The target is cysteine dioxygenase from leotiomyceta.

Target sequence: MNRFEELVVLLKDALGESSGLTSDDVDVDVLSDSMARYVSDDDEWSKYALADASRGYTRNLVDEGNGKSNLLVLVWTPGKGSPIHDHGNAHCLMKILRGNLTETRYDFPKDTQPQEMMVKSRTVHEENAVAYMADELGLHRVSNEGSDFAVSLHLYTPPNVAKGGCWIFNEKTGKRSHVPKCGYYSAYGRLLKE

Starting minibinder sequence: GIEELEERIKELKEELEVYQEINGKLWEEYDKTLAEMLKSEDDEKWEELQKKYNEINDEQDVVYKIIQGLYAQIDELEEKLEKLKAQ

The predicted pose of the binder on its target:
């Protein structure tokens, strides 16, 4: 079992057995520390890192943590990114496995008139960095502004987005749209579409 | 026998390709529906599109489980086949 696979087991164990599915039950600091101590080795996770340049990014399922989490490897096409989104009352830990990713954060828009959303912060996360996001911190989008594919490891717990989806936001108007759970490009290292 | 296992594996892989194609089409519908929702300012159309979006997601969930089941069956039979060929 390589060190990436040991990390997967460690994260699953830290979340405990199949019980208690609320965000209040999660010790984020333990999870974040575990992810931060792993030093990325491409050979260990590359079987999950399936790229598709025709998409902004791919979502590749690694583990479901006995129903308590979703652990994903995302592969980001150069020049592309995610929409602005919330996290469905769940914790999101993002570790950079290869390359750099830019995180742009926003406050939730006010319920008055359509208005362009204002950037609250912009951070370039370098390889091995761990970032934390949750709804009490606002909204964000992630983009690969480099010239090569970037790869990140995402831990979502509890798996609310996987089960019930999330909200995405139009940057120009602040209008939100509910999206159901996104499907996976691959699961456990195997393609789910042609 | 070896030939029976090889034939069954081939059948399962063909079925897997069918569901992978179905999943690809569901993804195309998902992307198109999302794009329409993001542009919509009509509340009634918005709700209609969101209902369609939820239905696509329900189908994606079913197809996902079928594909996972097919992979599991293929893995089991390929393991059996490797053991027989090692004799």
């Amino acid at each position: 079992m390589n060190r990436f696979e040991e990390l997967v087991v460690l994260l699953k164990d830290a979340l405990g057995e199949s019980s208690g599915l609320t965000s209040d039950d999660v010790d984020v600091d333990v999870l974040s520390d575990s992810m931060a101590r792993y030093v990325s080795d491409d050979d260990e996770w590359s079987k999950y890192a399936l790229a598709d340049a025709s998409r902004g990014y791919t979502r590749n399922l690694v583990d479901e943590g006995n129903g308590k989490s979703n652990l994903l490897v995302l592969v980001w096409t150069p020049g592309k990114g995610s929409p602005i989104h919330d996290h469905g009352n769940a914790h999101c830990l993002m570790k950079i496995l290869r390359g750099n990713l830019t995180e742009t954060r926003y406050d939730f828009p006010k319920d008055t008139q359509p208005q362009e959303m204002m950037v609250k912060s912009r951070t370039v996360h370098e390889e091995n960095a761990v970032a934390y996001m949750a709804d009490e911190l606002g909204l964000h989008r992630v983009s690969n502004e480099g010239s090569d594919f970037a790869v990140s490891l995402h831990l979502y717990t509890p798996p609310n987005v996987a089960k019930g989806g999330c909200w995405i936001f139009n940057e120009k108007t602040g209008k939100r749209s509910h999206v159901p759970k996104c499907g996976y490009y691959s699961a456990y290292g195997r393609l789910l579409k042609e | 026998g070896i030939e029976e296992l090889e034939e069954r594996i081939k059948e399962l892989k063909e079925e897997l390709e069918v569901y992978q194609e179905i999943n690809g089409k569901l993804w195309e519908e998902y992307d198109k529906t999302l794009a329409e929702m993001l542009k919509s300012e009509d509340d009634e159309k918005w709700e209609e599109l969101q209902k369609k979006y939820n239905e696509i997601n329900d189908e994606q969930d079913v197809v996902y489980k079928i594909i996972q089941g097919l992979y599991a069956q293929i893995d089991e039979l390929e393991e059996k086949l490797e053991k027989l060929k090692a004799q």

All structures and binding effects described here are computational predictions, and none was measured by experiment.

W to K at position 27 and M to A at position 37, when placed together in the starting design, unfavorably shift predicted binding. On the binder's first helix, W27 lies against target C182, G183 and K193, and M37 against target S177. The variant cannot be placed on the target with confidence, so its contacts are unknown. The starting design remains the template, the best design so far, on which each variant is built.

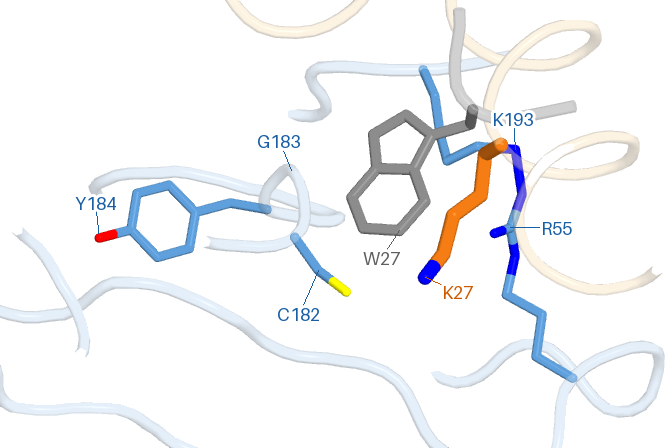
W to K at position 27 near target R55, C182, G183 and K193, with the old side chain gray, the new one orange and target residues blue. Each close-up shows one of several predicted models, with close polar atoms joined by dashes; the text goes by what most predictions agree on, which may be fewer bonds.

With D to E at position 31 and L to F at position 38, the binder is expected to bind about as tightly. Either acid at position 31 only grazes target R55. Further along the first helix, L38 rests on target I168, and the larger phenylalanine also reaches F169 and N170. The wider contact brings the pair no clear advantage, and neither replacement is kept.

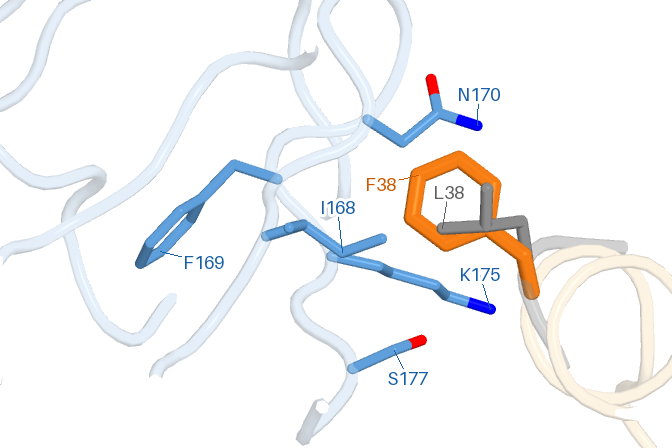
L to F at position 38, beside target I168, F169 and N170.

The variant with Y to Q at position 71 has a looser predicted grip than the template. Y71, on the second helix, lies along target R190 and hydrogen-bonds to the backbone of target L191. Glutamine yields no reliable bound arrangement. It can form hydrogen bonds but is shorter and has no ring, which suggests that tyrosine's reach and flat face matter. Y71 stays.

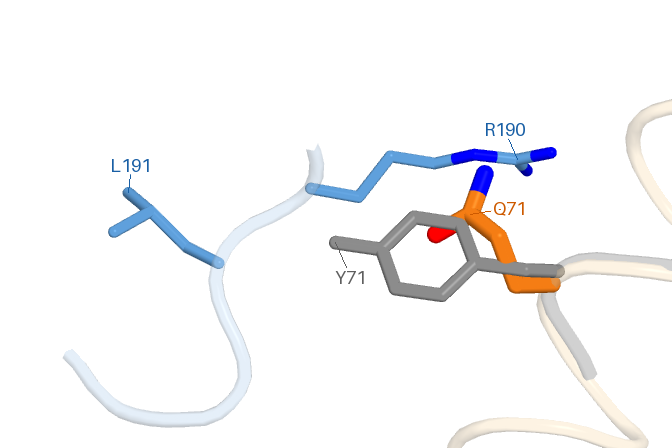
Y to Q at position 71, overlaid on the earlier design's pose beside target R190 and L191.

M to A at position 37, when placed alone in the template, leaves predicted binding about where it was. Methionine's contact with target S177 disappears, and alanine makes no lasting contact in its place. The earlier loss from the pair at positions 27 and 37 therefore probably arises from the lysine, alone or in combination. The template keeps M37.

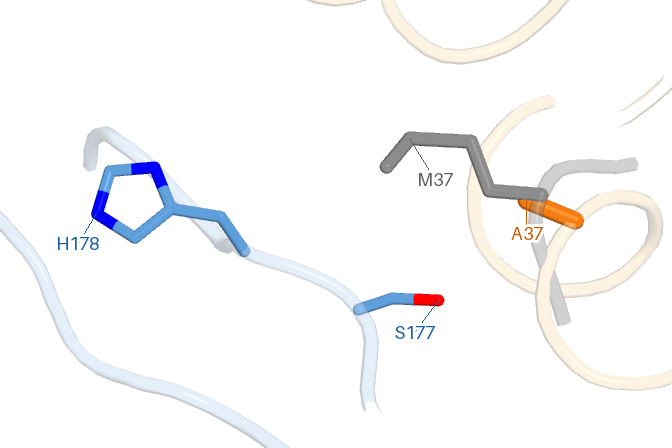
M to A at position 37, near target S177 and H178.

With Q to I at position 20, the binder is expected to bind more tightly. Q20, on the first helix, hydrogen-bonds to the backbone of target L191 and touches K193 and E194. Isoleucine gives up that bond but fits against the whole target loop segment from L191 to E194, and its backbone bonds to that of E194. A nonpolar side chain plausibly suits the two leucines there. Elsewhere, the backbone of binder L38 gains a hydrogen bond to target N170, and binder W46 gains one to target S177. This variant becomes the template.

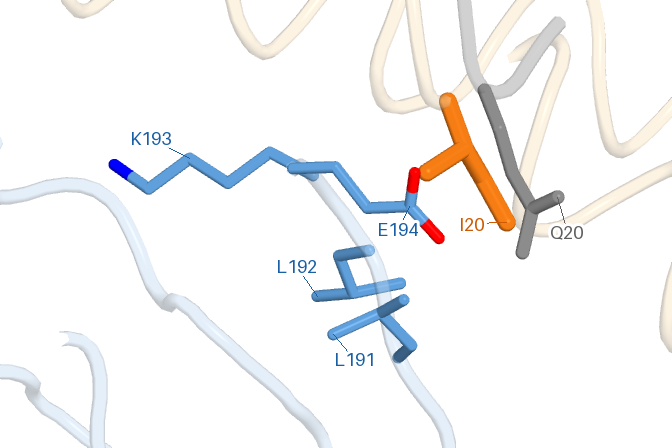
Q to I at position 20, alongside target L191 to E194.

With M to A at position 37 made in this template, the modelled grip is tighter than before. Alanine only brushes target S177, but neighboring binder L38 now reaches target F169 and N170. The smaller residue may let this end of the helix settle closer, although the benefit appears only once I20 is present. A37 is carried forward.

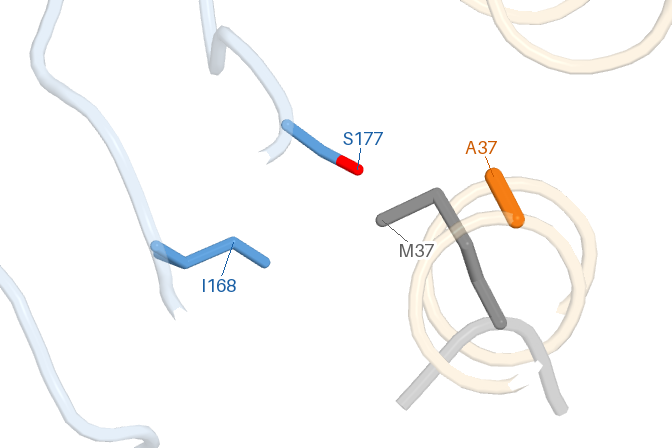
M to A at position 37, near target I168 and S177.

I to F at position 20, when placed in the template, shifts predicted binding very unfavorably. The ring retains target L191, L192 and K193 but loses E194. Binder W27 leaves target K181 and C182 for R55, and binder Y30 loses its hydrogen bond to the target K181 backbone. New contacts from binder D31 to target R55 and binder N54 to target P180 do not compensate. In this setting, the ring appears to displace the first helix. I20 is retained.

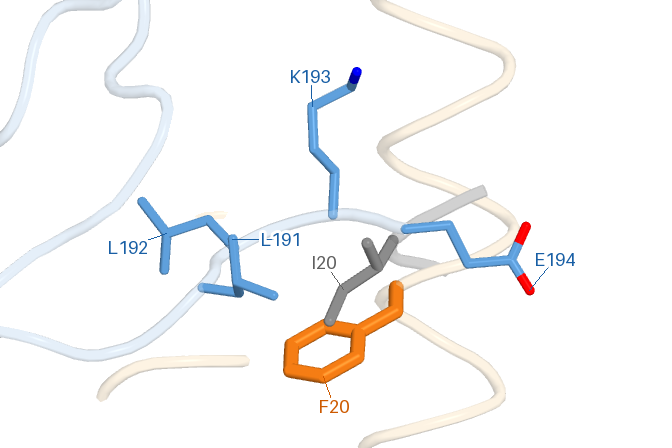
I to F at position 20, alongside target L191 to E194.

With I to L at position 20, the binder is expected to bind less tightly. Leucine keeps target L192, K193 and E194 but misses L191, and binder W27 loses target K181. Since the two side chains are nonpolar isomers, shape is the likely distinction. The template is unchanged.

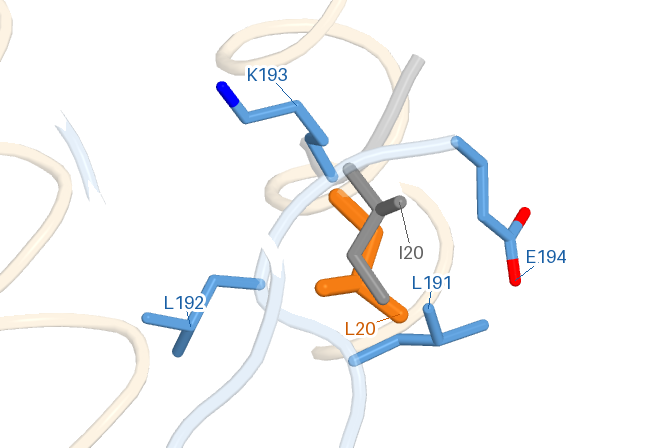
I to L at position 20, with target L191 to E194.

The variant with Y to E at position 71 has a far looser predicted grip. Tyrosine's contacts with target R190 and L191 give way to a complex too uncertain to interpret. Glutamate could in principle pair with the arginine, but like glutamine it seems unable to stand in for the aromatic ring. Y71 again stays.

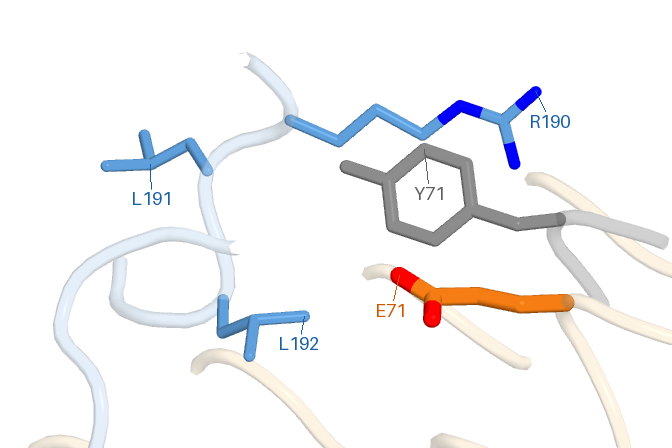
Y to E at position 71, near target R190, L191 and L192.

I to S at position 20 and G to Q at position 24, placed together in the template, shift computed binding very unfavorably. I20 covers target L191 to E194, while G24, a helical turn away, skims target R55, K193 and E194. No dependable pose emerges for the variant. Serine may offer too little nonpolar surface, or glutamine may crowd the interface, but the effects cannot be separated. Both are discarded.

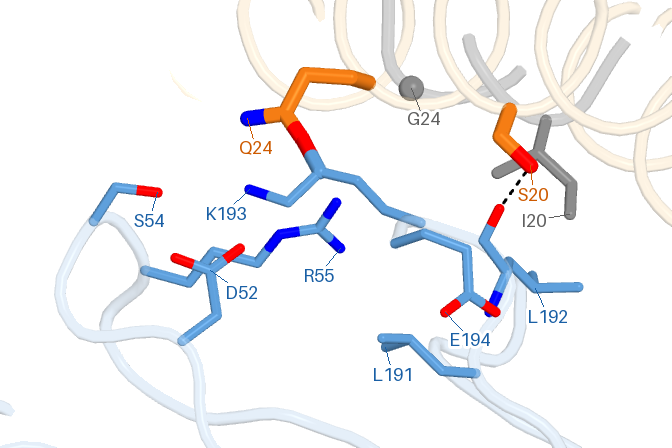
I to S at position 20 and G to Q at position 24, near target R55 and L191 to E194.

With Y to A at position 53, the binder is expected to bind more tightly. Y53, on the second helix, hydrogen-bonds to the backbone of target H178 and leans on P180, whereas alanine has no stable contact. Other binder residues take over: Q50 bonds to the target H178 backbone, Y30 meets target P180, and L38 adds target R176. Meanwhile, binder L34 loses target I168, and binder D43 and W46 lose target K175. Removing the ring may let its neighbors fit better, though this exchange does not fully explain the gain. A53 joins the template.

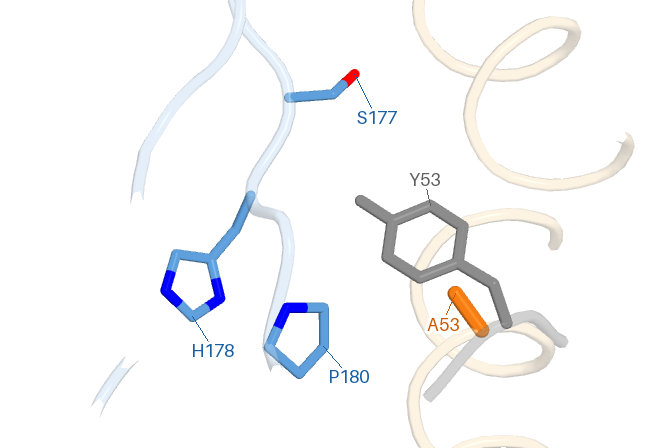
Y to A at position 53, near target S177, H178 and P180.

The variant with L to I at position 38 has a modelled grip scarcely tighter or looser than before. Isoleucine preserves the contacts with target I168, F169, N170 and R176 and adds S177. Elsewhere, binder I20 loses its backbone bond to target E194, and binder W27 loses target C182. These target strands seem tolerant of different nonpolar shapes. L38 is kept.

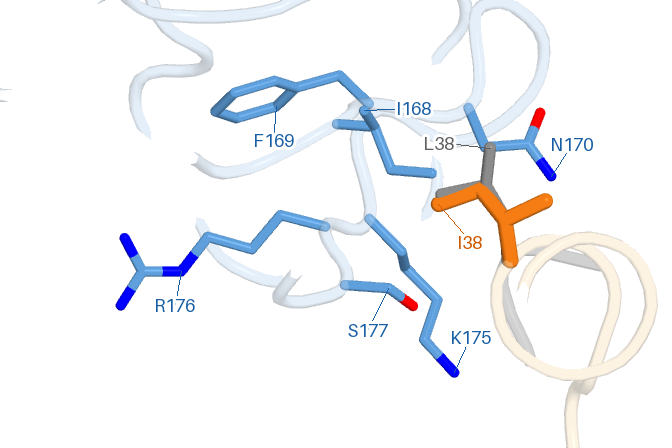
L to I at position 38, beside target I168 to N170 and K175 to S177.

L to W at position 34 and D to E at position 61, when placed in the template, cause a large unfavorable shift in predicted binding. On the first helix, tryptophan keeps leucine's contact with target V179 and adds I168. On the second, either acid forms a salt bridge with target K181. Binder Y30, however, loses target V179, P180 and its bond to the K181 backbone. The bulky tryptophan may push Y30 aside, although neither replacement is tested alone. The template stands.

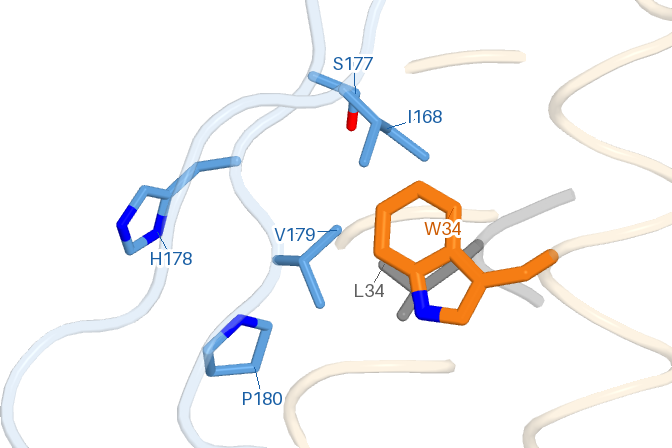
L to W at position 34, near target I168, V179 and P180.

With W to Y at position 27 and L to D at position 34, the binder is expected to bind far less tightly. Tyrosine retains target G183 and K193 but not K181 or C182. Aspartate hardly reaches target H178 and V179, and binder L38 loses its backbone bond to target N170. A charge facing the nonpolar valine is probably costly, but either replacement could be responsible. Neither is adopted.

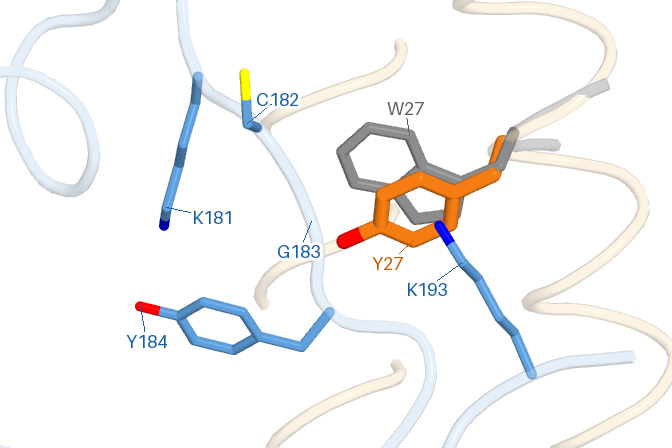
W to Y at position 27, near target K181 to Y184 and K193.

The variant with I to F at position 20 and W to K at position 27 has a tighter predicted grip than before. F20 sits against target L191, L192 and K193 and relinquishes E194. K27 leaves tryptophan's site on target K181 to G183 and K193 to lie against E194 and R55, despite the arginine's like charge. Binder N57 loses target P180, and binder I67 loses target L192, so the contacts do not readily explain the gain. Both replacements appear earlier in weaker variants. A flexible lysine may accommodate F20 where tryptophan cannot, though the template has also changed in between. Both are kept.

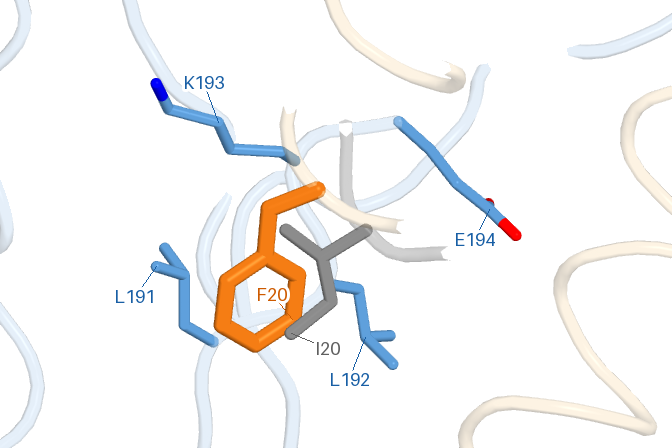
I to F at position 20, with target L191 to E194.

This last variant is the best overall. It differs from the start by F20, K27, A37 and A53, and is predicted to bind far better, with a confidently modelled interface.

Final sequence: GIEELEERIKELKEELEVYFEINGKLKEEYDKTLAEALKSEDDEKWEELQKKANEINDEQDVVYKIIQGLYAQIDELEEKLEKLKAQ

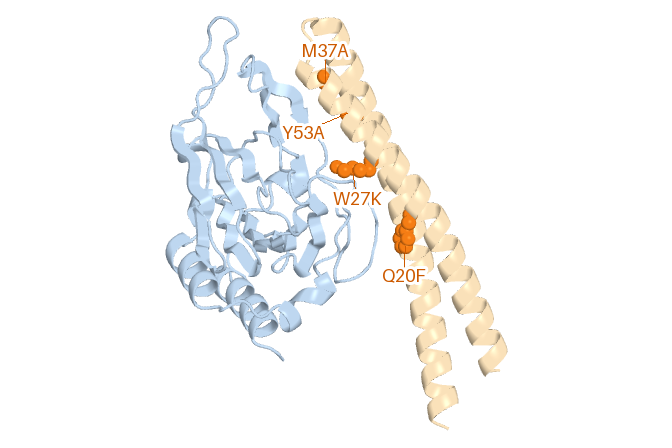
The final complex, with the target pale blue, the binder pale orange and side chains that differ from the start as orange spheres.

The predictions favor a binder that holds the target's R190 to E194 loop from both helices. Position 71 calls for tyrosine over glutamine or glutamate, supported by binder D75 pairing with target R190 and by binder N23 and Y64 at target L192. Position 20 calls for a sizeable nonpolar side chain matched to position 27: isoleucine with tryptophan or, better, phenylalanine with lysine.

Along target V179 to K181, the favored designs keep binder Y30 in contact, leucine at position 34 and an acid at position 61. At the target's strands, position 38 accepts leucine, isoleucine or, in the one pairing tried, phenylalanine, while binder W46 and Q50 supply hydrogen bonds. Alanine is favored at positions 37 and 53 once position 20 is nonpolar. The predictions argue against F20 alongside W27, S20 with Q24, and the combinations that put tryptophan or aspartate at position 34.